Side-chain swaps in a minibinder against an ETV6–activated CDC42 kinase 1 fusion

The target was a fusion of human transcription factor ETV6 and activated CDC42 kinase 1.

Target sequence: GHHHHHHHHHHSIRLPAHLRLQPIYWSRDDVAQWLKWAENEFSLSPIDSNTFEMNGKALLLLTKEDFRYRSPHSGDELYELLQHILKQGPADKIQMAMVHGVTTEECQAALQCHGWSVQRAAQYLKVEQLFGLGLRPRGECHKVLEMFDWNLEQAGCHLLGSWGPAHHKR

Starting minibinder: SLSFPEERRALGEGVARMRAEGLANPNLSEEEKREVVEFLIDFYKVMLRELAQKFFGERGEAVFQFLIQ

Here is the predicted structure of the unmutated complex.
Amino acid sequence: GHHHHHHHHHHSIRLPAHLRLQPIYWSRDDVAQWLKWAENEFSLSPIDSNTFEMNGKALLLLTKEDFRYRSPHSGDELYELLQHILKQGPADKIQMAMVHGVTTEECQAALQCHGWSVQRAAQYLKVEQLFGLGLRPRGECHKVLEMFDWNLEQAGCHLLGSWGPAHHKR
Amino acid sequence: SLSFPEERRALGEGVARMRAEGLANPNLSEEEKREVVEFLIDFYKVMLRELAQKFFGERGEAVFQFLIQ
């Protein structure tokens, strides 16, 4: 339903930090939390808690028609939101740049240069990928990666985002 | 320009070369070799996801998830 007047919602979508992993890795509880978040964020009709009793892998296999069948009130919106998260979310540019900027030759060179230490090679590649976004010096990229336990998506979202009022503190 | 199957094959061949080089390295312990293999699996998945998105756009994520089963 509407309030007393129409209000445009901000198009920048920020998932809670604990849901910023790839949806394929969402547990059953993560999917439930996503539904609650979506219901609140977009003022959807209440979503029955057992409408999507599944993990993220199963969720990703559903078609738009499946969403509509399971949730006639909100299915279309949930489906489109899920597609946005998969392709157009805050981390999407970072994911594409990071994958696009690393070839198998670059990966092999990183391993060779770091004595085949996967930790050092991966850290090197993550710093270079984040630095390649052109936002901060390498030293700051390294510090942000350390802040997020070398989670490239979270580090990149931090650097790209004008994340709003305080969310979960580190 | 290469097709998706050709690009996927090239990716797999590149990862296979890295795996072979790491497993053949006499300076690595068995644990370090296992870490290399696990890392390369993750690297392959990241690269395959990008490739699927490049060729299938909106449906790229679903194609990727199907391929890694």

All structures here, and all gains, losses and ties, were computed rather than measured.

The first variant changed binder Glu58 to Tyr, and its predicted interface was about as good as that of the starting design, which remained the baseline. The loop glutamate had rested against target Lys87, whereas the tyrosine found no lasting partner. The binder shifted, and its Val36 lost touch with target Val118. The contact with Lys87 appeared dispensable.

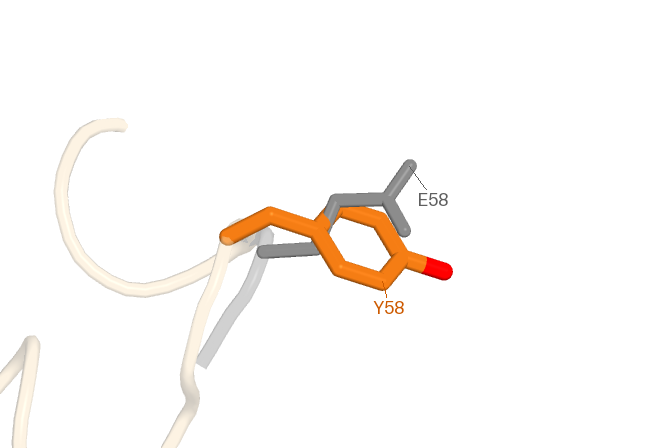
Glu58 to Tyr, with no target residue near enough to draw; in the close-ups, old side chains are gray, new ones orange and target residues blue. These views use one predicted model apiece and draw its polar contacts as dashes; the discussion ignores those that don't recur across predictions.

As for Gly22 to Tyr, the binder was predicted to bind far worse. This glycine in the first helix had just grazed target Trp116, and with tyrosine there was no reliable pose. Glycine lets a helix lie very close to its partner, so a large ring probably had no room.

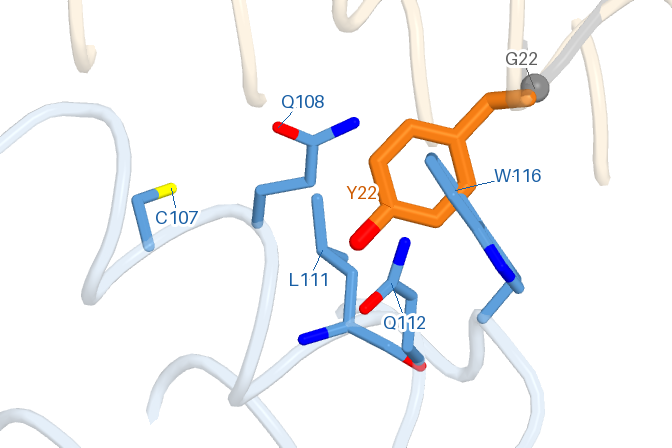
Gly22 to Tyr, overlaid on the baseline pose near target Gln108, Leu111, Gln112 and Trp116.

With Phe39 to His, the binder was expected to associate much less readily than the baseline. From the second helix, the phenylalanine had packed against target Cys107, Leu111, Val118 and Ala122. The histidine variant could not be placed with confidence. Histidine is also a flat ring, but it is smaller and its nitrogens need hydrogen-bond partners, which this greasy patch was unlikely to supply.

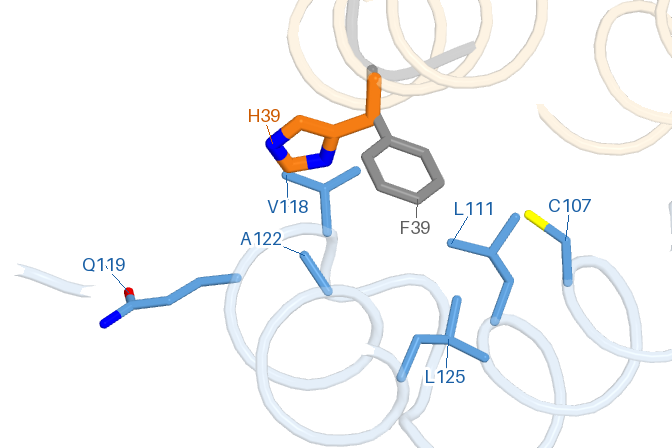
Phe39 to His, overlaid on the baseline pose among target Cys107, Leu111, Val118 and Ala122.

For Asn25 to Met together with Glu58 to Asp, the computed verdict was strongly unfavorable. Both sat in binder loops, Asn25 brushing target Trp116 and Glu58 lying against target Lys87, and the variant had no dependable pose. Position 58 had already accepted tyrosine, which cast suspicion on position 25, although the pair could not separate the two effects.

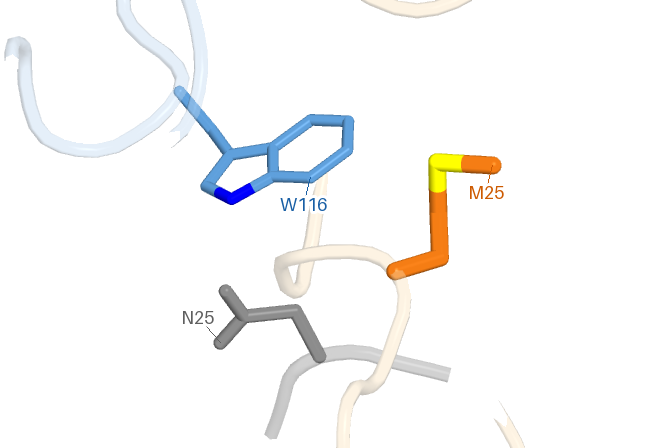
Asn25 to Met, overlaid on the baseline pose beside target Trp116.

The Met47 to Leu variant's predicted binding roughly matched the baseline's. The methionine, in the second helix, had packed against target Val102, while the shorter, branched leucine only skimmed Val102 and Thr104. Since looser packing cost so little, this position probably contributed little. The baseline kept methionine.

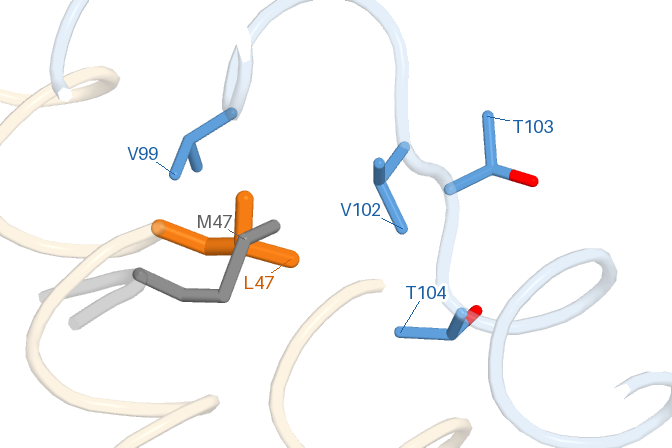
Met47 to Leu, with target Val99, Val102, Thr103 and Thr104.

The Glu21 to Lys variant's modelled affinity was far lower than the baseline's. This first-helix glutamate had hydrogen-bonded to target Gln108 and Gln112 and leaned on Trp116, and lysine left no trustworthy pose. The swap reversed the charge and replaced a hydrogen-bond acceptor with a donor. This variant alone could not show whether losing glutamate or introducing lysine mattered more.

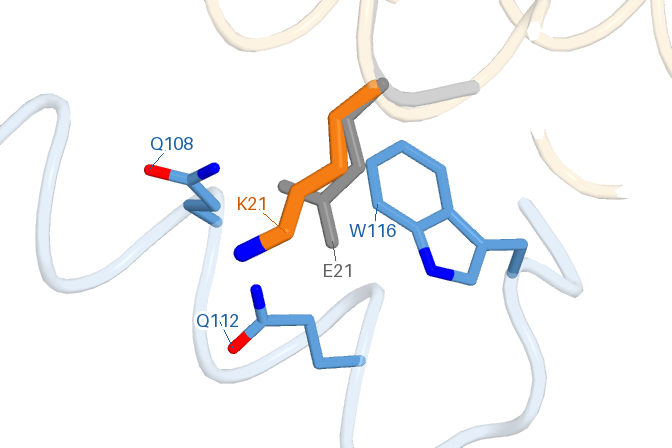
Glu21 to Lys, overlaid on the baseline pose near target Gln108, Gln112 and Trp116.

Pairing Phe43 to Met with Glu61 to Lys gave a predicted interface about equal to the baseline's, and neither swap was kept. Phe43, in the second helix, had covered target Val102, Thr104 and Cys107, and methionine retained Val102 and Cys107. Position 61, in the third helix, had no steady contact in either form. As the pose moved, binder Met47 picked up target Thr104, and binder Glu50 hydrogen-bonded to the backbone of target Gly101. A flexible hydrophobic chain seemed able to replace the ring, perhaps helped by these new contacts.

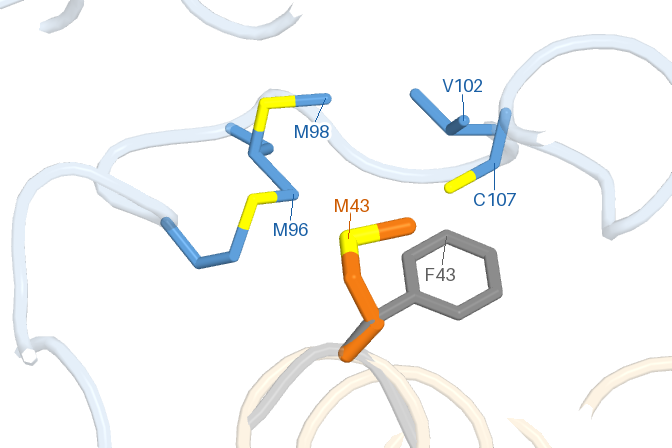
Phe43 to Met, with the old binder overlaid on the new pose beside target Met96, Met98, Val102 and Cys107.

With Asp42 to Ala, the binder ended up with better predicted binding, and this variant became the baseline. The aspartate, in the second helix, had made no stable target contact. Alanine lightly touched target Ile94, and the pose shifted. So faint a contact hardly explained the gain. More plausibly, the swap removed a charge that was costly to bring near a hydrophobic surface, and alanine's preference for helices may also have helped.

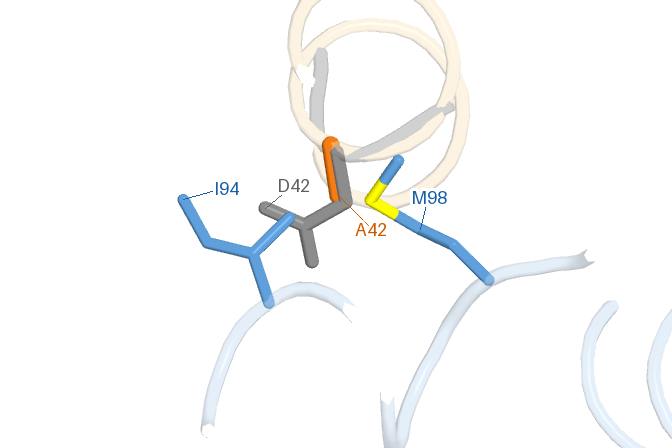
Asp42 to Ala, with the old binder overlaid on the new pose beside target Ile94 and Met98.

A variant carrying Ile41 to Asp and Met47 to Ser was expected to associate about as readily as the new baseline, which stayed in place. Position 41, in the second helix, had no persistent contact before or after. The pose moved, and Ser47 only grazed target Val102, where methionine had packed. Like leucine earlier, serine suggested that close packing at position 47 was optional.

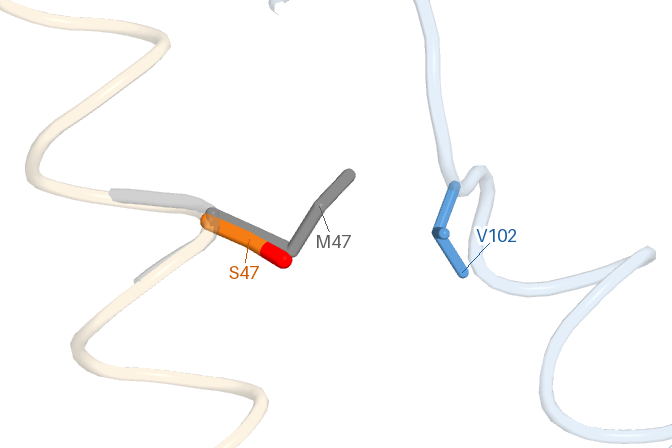
Met47 to Ser, with the old binder overlaid on the new pose beside target Val102.

For Glu21 to Lys combined with Phe39 to Tyr, the predicted effect on binding was sharply unfavorable. In the baseline, Glu21 held target Gln108, Gln112 and Trp116, while Phe39 sat among target Ala97, Cys107, Leu111, Val118 and Ala122. No convincing pose emerged for the variant. A hydroxyl might sit poorly in that hydrophobic patch, but Lys21 alone had already been enough to lose the pose, so tyrosine could not be judged.

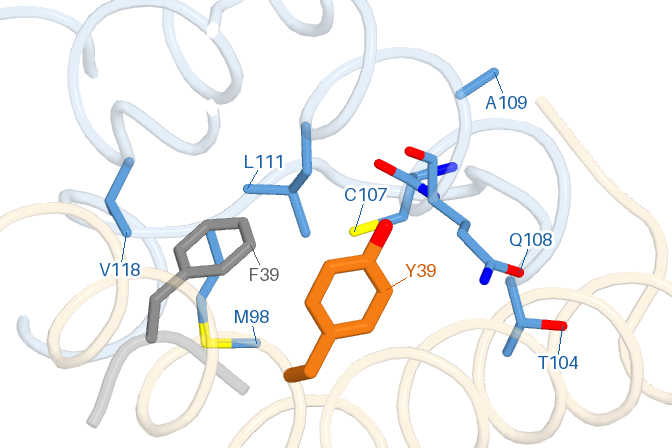
Phe39 to Tyr, overlaid on the baseline pose near target Cys107, Leu111 and Val118.

The variant with Glu50 to Leu and Gln65 to Leu underperformed the baseline in predicted binding. Glu50, in the second helix, had packed against target His100 and hydrogen-bonded to it. In a shifted pose, leucine lay against target Gln95 and Val99 instead. Position 65, in the third helix, had no steady contact with either side chain. The lost hydrogen bond was the likelier cause, though neither swap was tested alone.

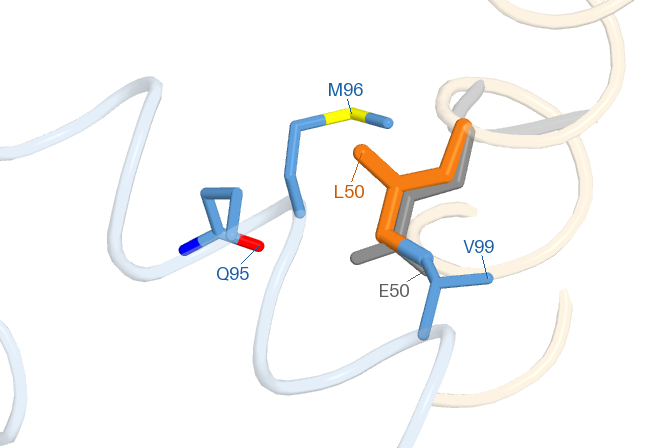
Glu50 to Leu, with the old binder overlaid on the new pose beside target Gln95, Met96 and Val99.

With Ile41 to Asp and Lys45 to Leu, the modelled affinity was higher than the baseline's, and both swaps were carried forward. Neither original second-helix residue had held a steady contact. Now Asp41 brushed target Tyr25, and Leu45 packed against target Ile24 and Lys57. The binder resettled: its Glu35 formed a salt bridge with target Lys93, its Ala42 packed on target Ile94, and its Phe64 reached target Leu61.

Leucine suits both an isoleucine and the hydrocarbon stem of a lysine, whereas the old Lys45 might have been repelled by target Lys57. Asp41 had brought no gain when paired with Ser47, which pointed toward Leu45, but the credit belonged to the pair.

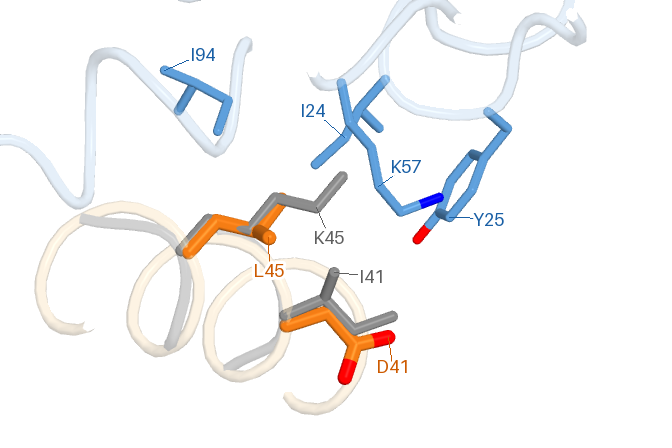
Lys45 to Leu and Ile41 to Asp, with the old binder overlaid on the new pose beside target Ile24, Tyr25, Lys57 and Ile94.

Val36 to Ala gave a predicted interface far worse than this baseline's. The valine, in the second helix, had touched both target Trp116 and Val118, and alanine reached only Trp116. Binder Glu35 also lost its salt bridge to target Lys93, while binder Leu45 and Phe64 came away from target Lys57 and Leu61, respectively. Valine's bulk probably helped seat the whole helix, so that trimming it loosened distant contacts too.

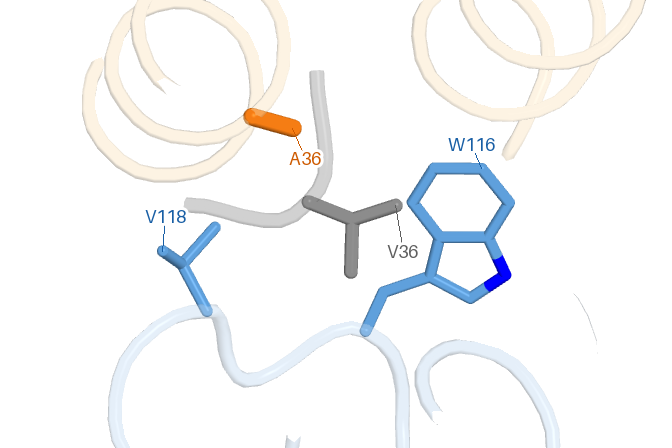
Val36 to Ala, with target Trp116 and Val118.

As for Ala42 to Leu with Phe43 to Tyr, the binder was predicted to bind about as well as before, and the baseline stood. Ala42 had touched target Lys93 and Ile94, and leucine added Ile24, Leu60 and Ala97. Tyr43 kept the phenylalanine's contacts with target Val99, Val102, Thr104 and Cys107, and hydrogen-bonded to the backbone of Val102, Thr103 and Thr104. Binder Leu45 reached target Leu61, and the backbone of binder Ile68 hydrogen-bonded to target Asn55, but the Glu35 salt bridge disappeared. That loss, or the cost of stripping water from a hydroxyl, may have offset the extra contacts.

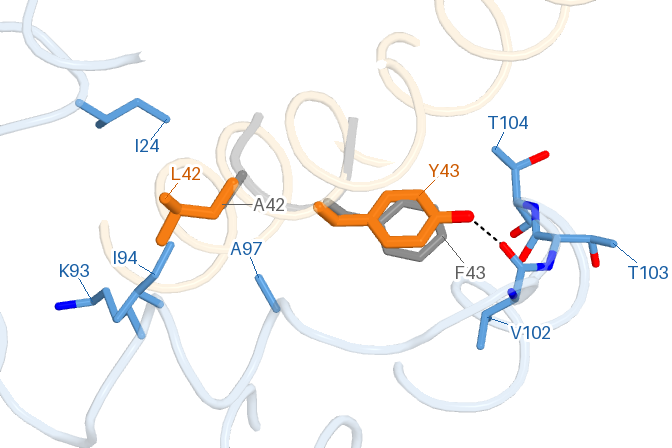
Phe43 to Tyr and Ala42 to Leu, with target Ile24, Lys93, Ile94, Ala97, Val102, Thr103 and Thr104.

After Asn25 to Gly, the binder was expected to associate far less readily. The loop asparagine had only brushed target Trp116, and glycine made no lasting contact. Binder Glu35 and Glu38 both lost their salt bridges to target Lys93, and binder Phe39 left target Ala122. The small direct contact could not account for this. Asparagine may have shaped the loop between the first two helices, which would also fit the earlier result with Met25.

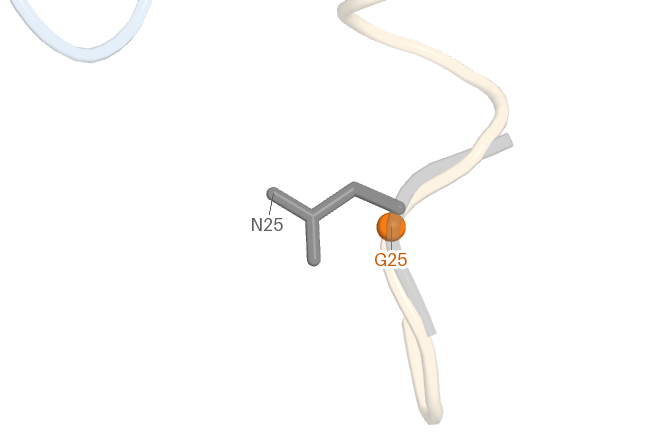
Asn25 to Gly, with the old binder overlaid on the new pose and no target residue near enough to draw.

For Glu21 to Met with Ile68 to Leu, the computed verdict was neutral, and neither swap was adopted. Methionine gave up the hydrogen bonds to target Gln108 and Gln112 but packed against Gln108 and Trp116. In the third helix, Ile68 had rested on target Lys57 and Ala58, whereas leucine had no steady partner. The hydrogen bonds at position 21 thus seemed replaceable by packing, and lysine's positive charge became the likelier reason for its earlier losses.

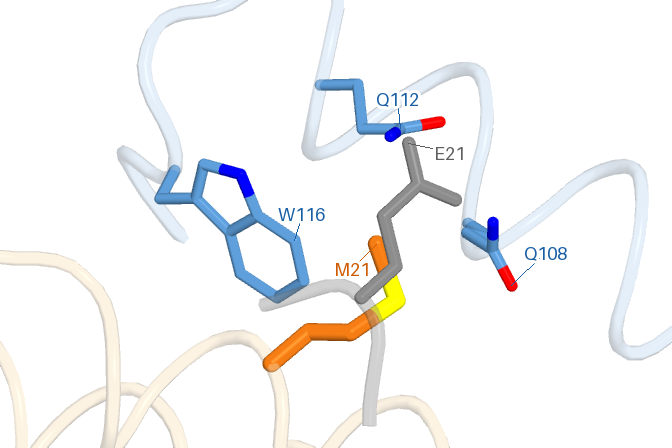
Glu21 to Met, with target Gln108, Gln112 and Trp116.

The best design overall carried Ile41 to Asp, Asp42 to Ala and Lys45 to Leu. It had a confidently modelled interface and was predicted to bind far better than the starting design.

Final minibinder: SLSFPEERRALGEGVARMRAEGLANPNLSEEEKREVVEFLDAFYLVMLRELAQKFFGERGEAVFQFLIQ

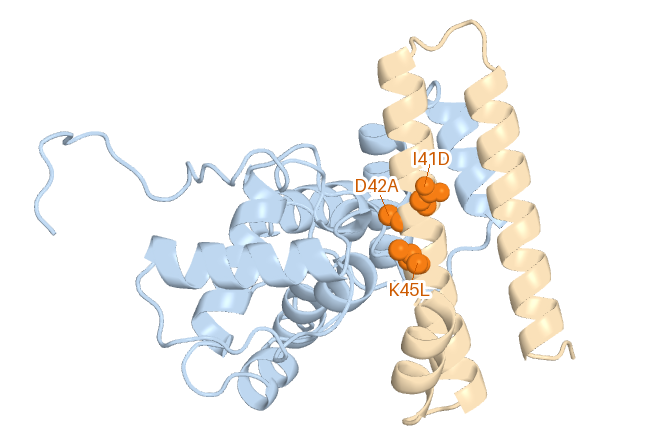
The whole final complex, with the target in pale blue, the binder in pale orange and the side chains changed from the start as orange spheres.

The predictions favored a binder whose second helix presented a continuous hydrophobic face. Val36 lay against target Trp116 and Val118, Phe39 sat by target Cys107, Val118 and Ala122, and position 43 covered target Val102 and Cys107 with phenylalanine, methionine or tyrosine. They also favored an uncharged residue at 42, beside target Ile94, and Leu45 against target Ile24 and Lys57, introduced together with Asp41. Around this face, binder Glu35 and Glu38 paired with target Lys93, and Glu50 with target His100. Position 21 accepted glutamate or methionine beside target Gln108 and Trp116, while positions 47, 58 and 61 looked forgiving.

The swaps to avoid, by these predictions, were a bulky ring at 22, lysine at 21, histidine at 39, a smaller side chain at 36, replacement of Asn25 and probably leucine at 50. The gains came from changing second-helix residues that had made no steady contact, while leaving the hydrophobic anchors intact.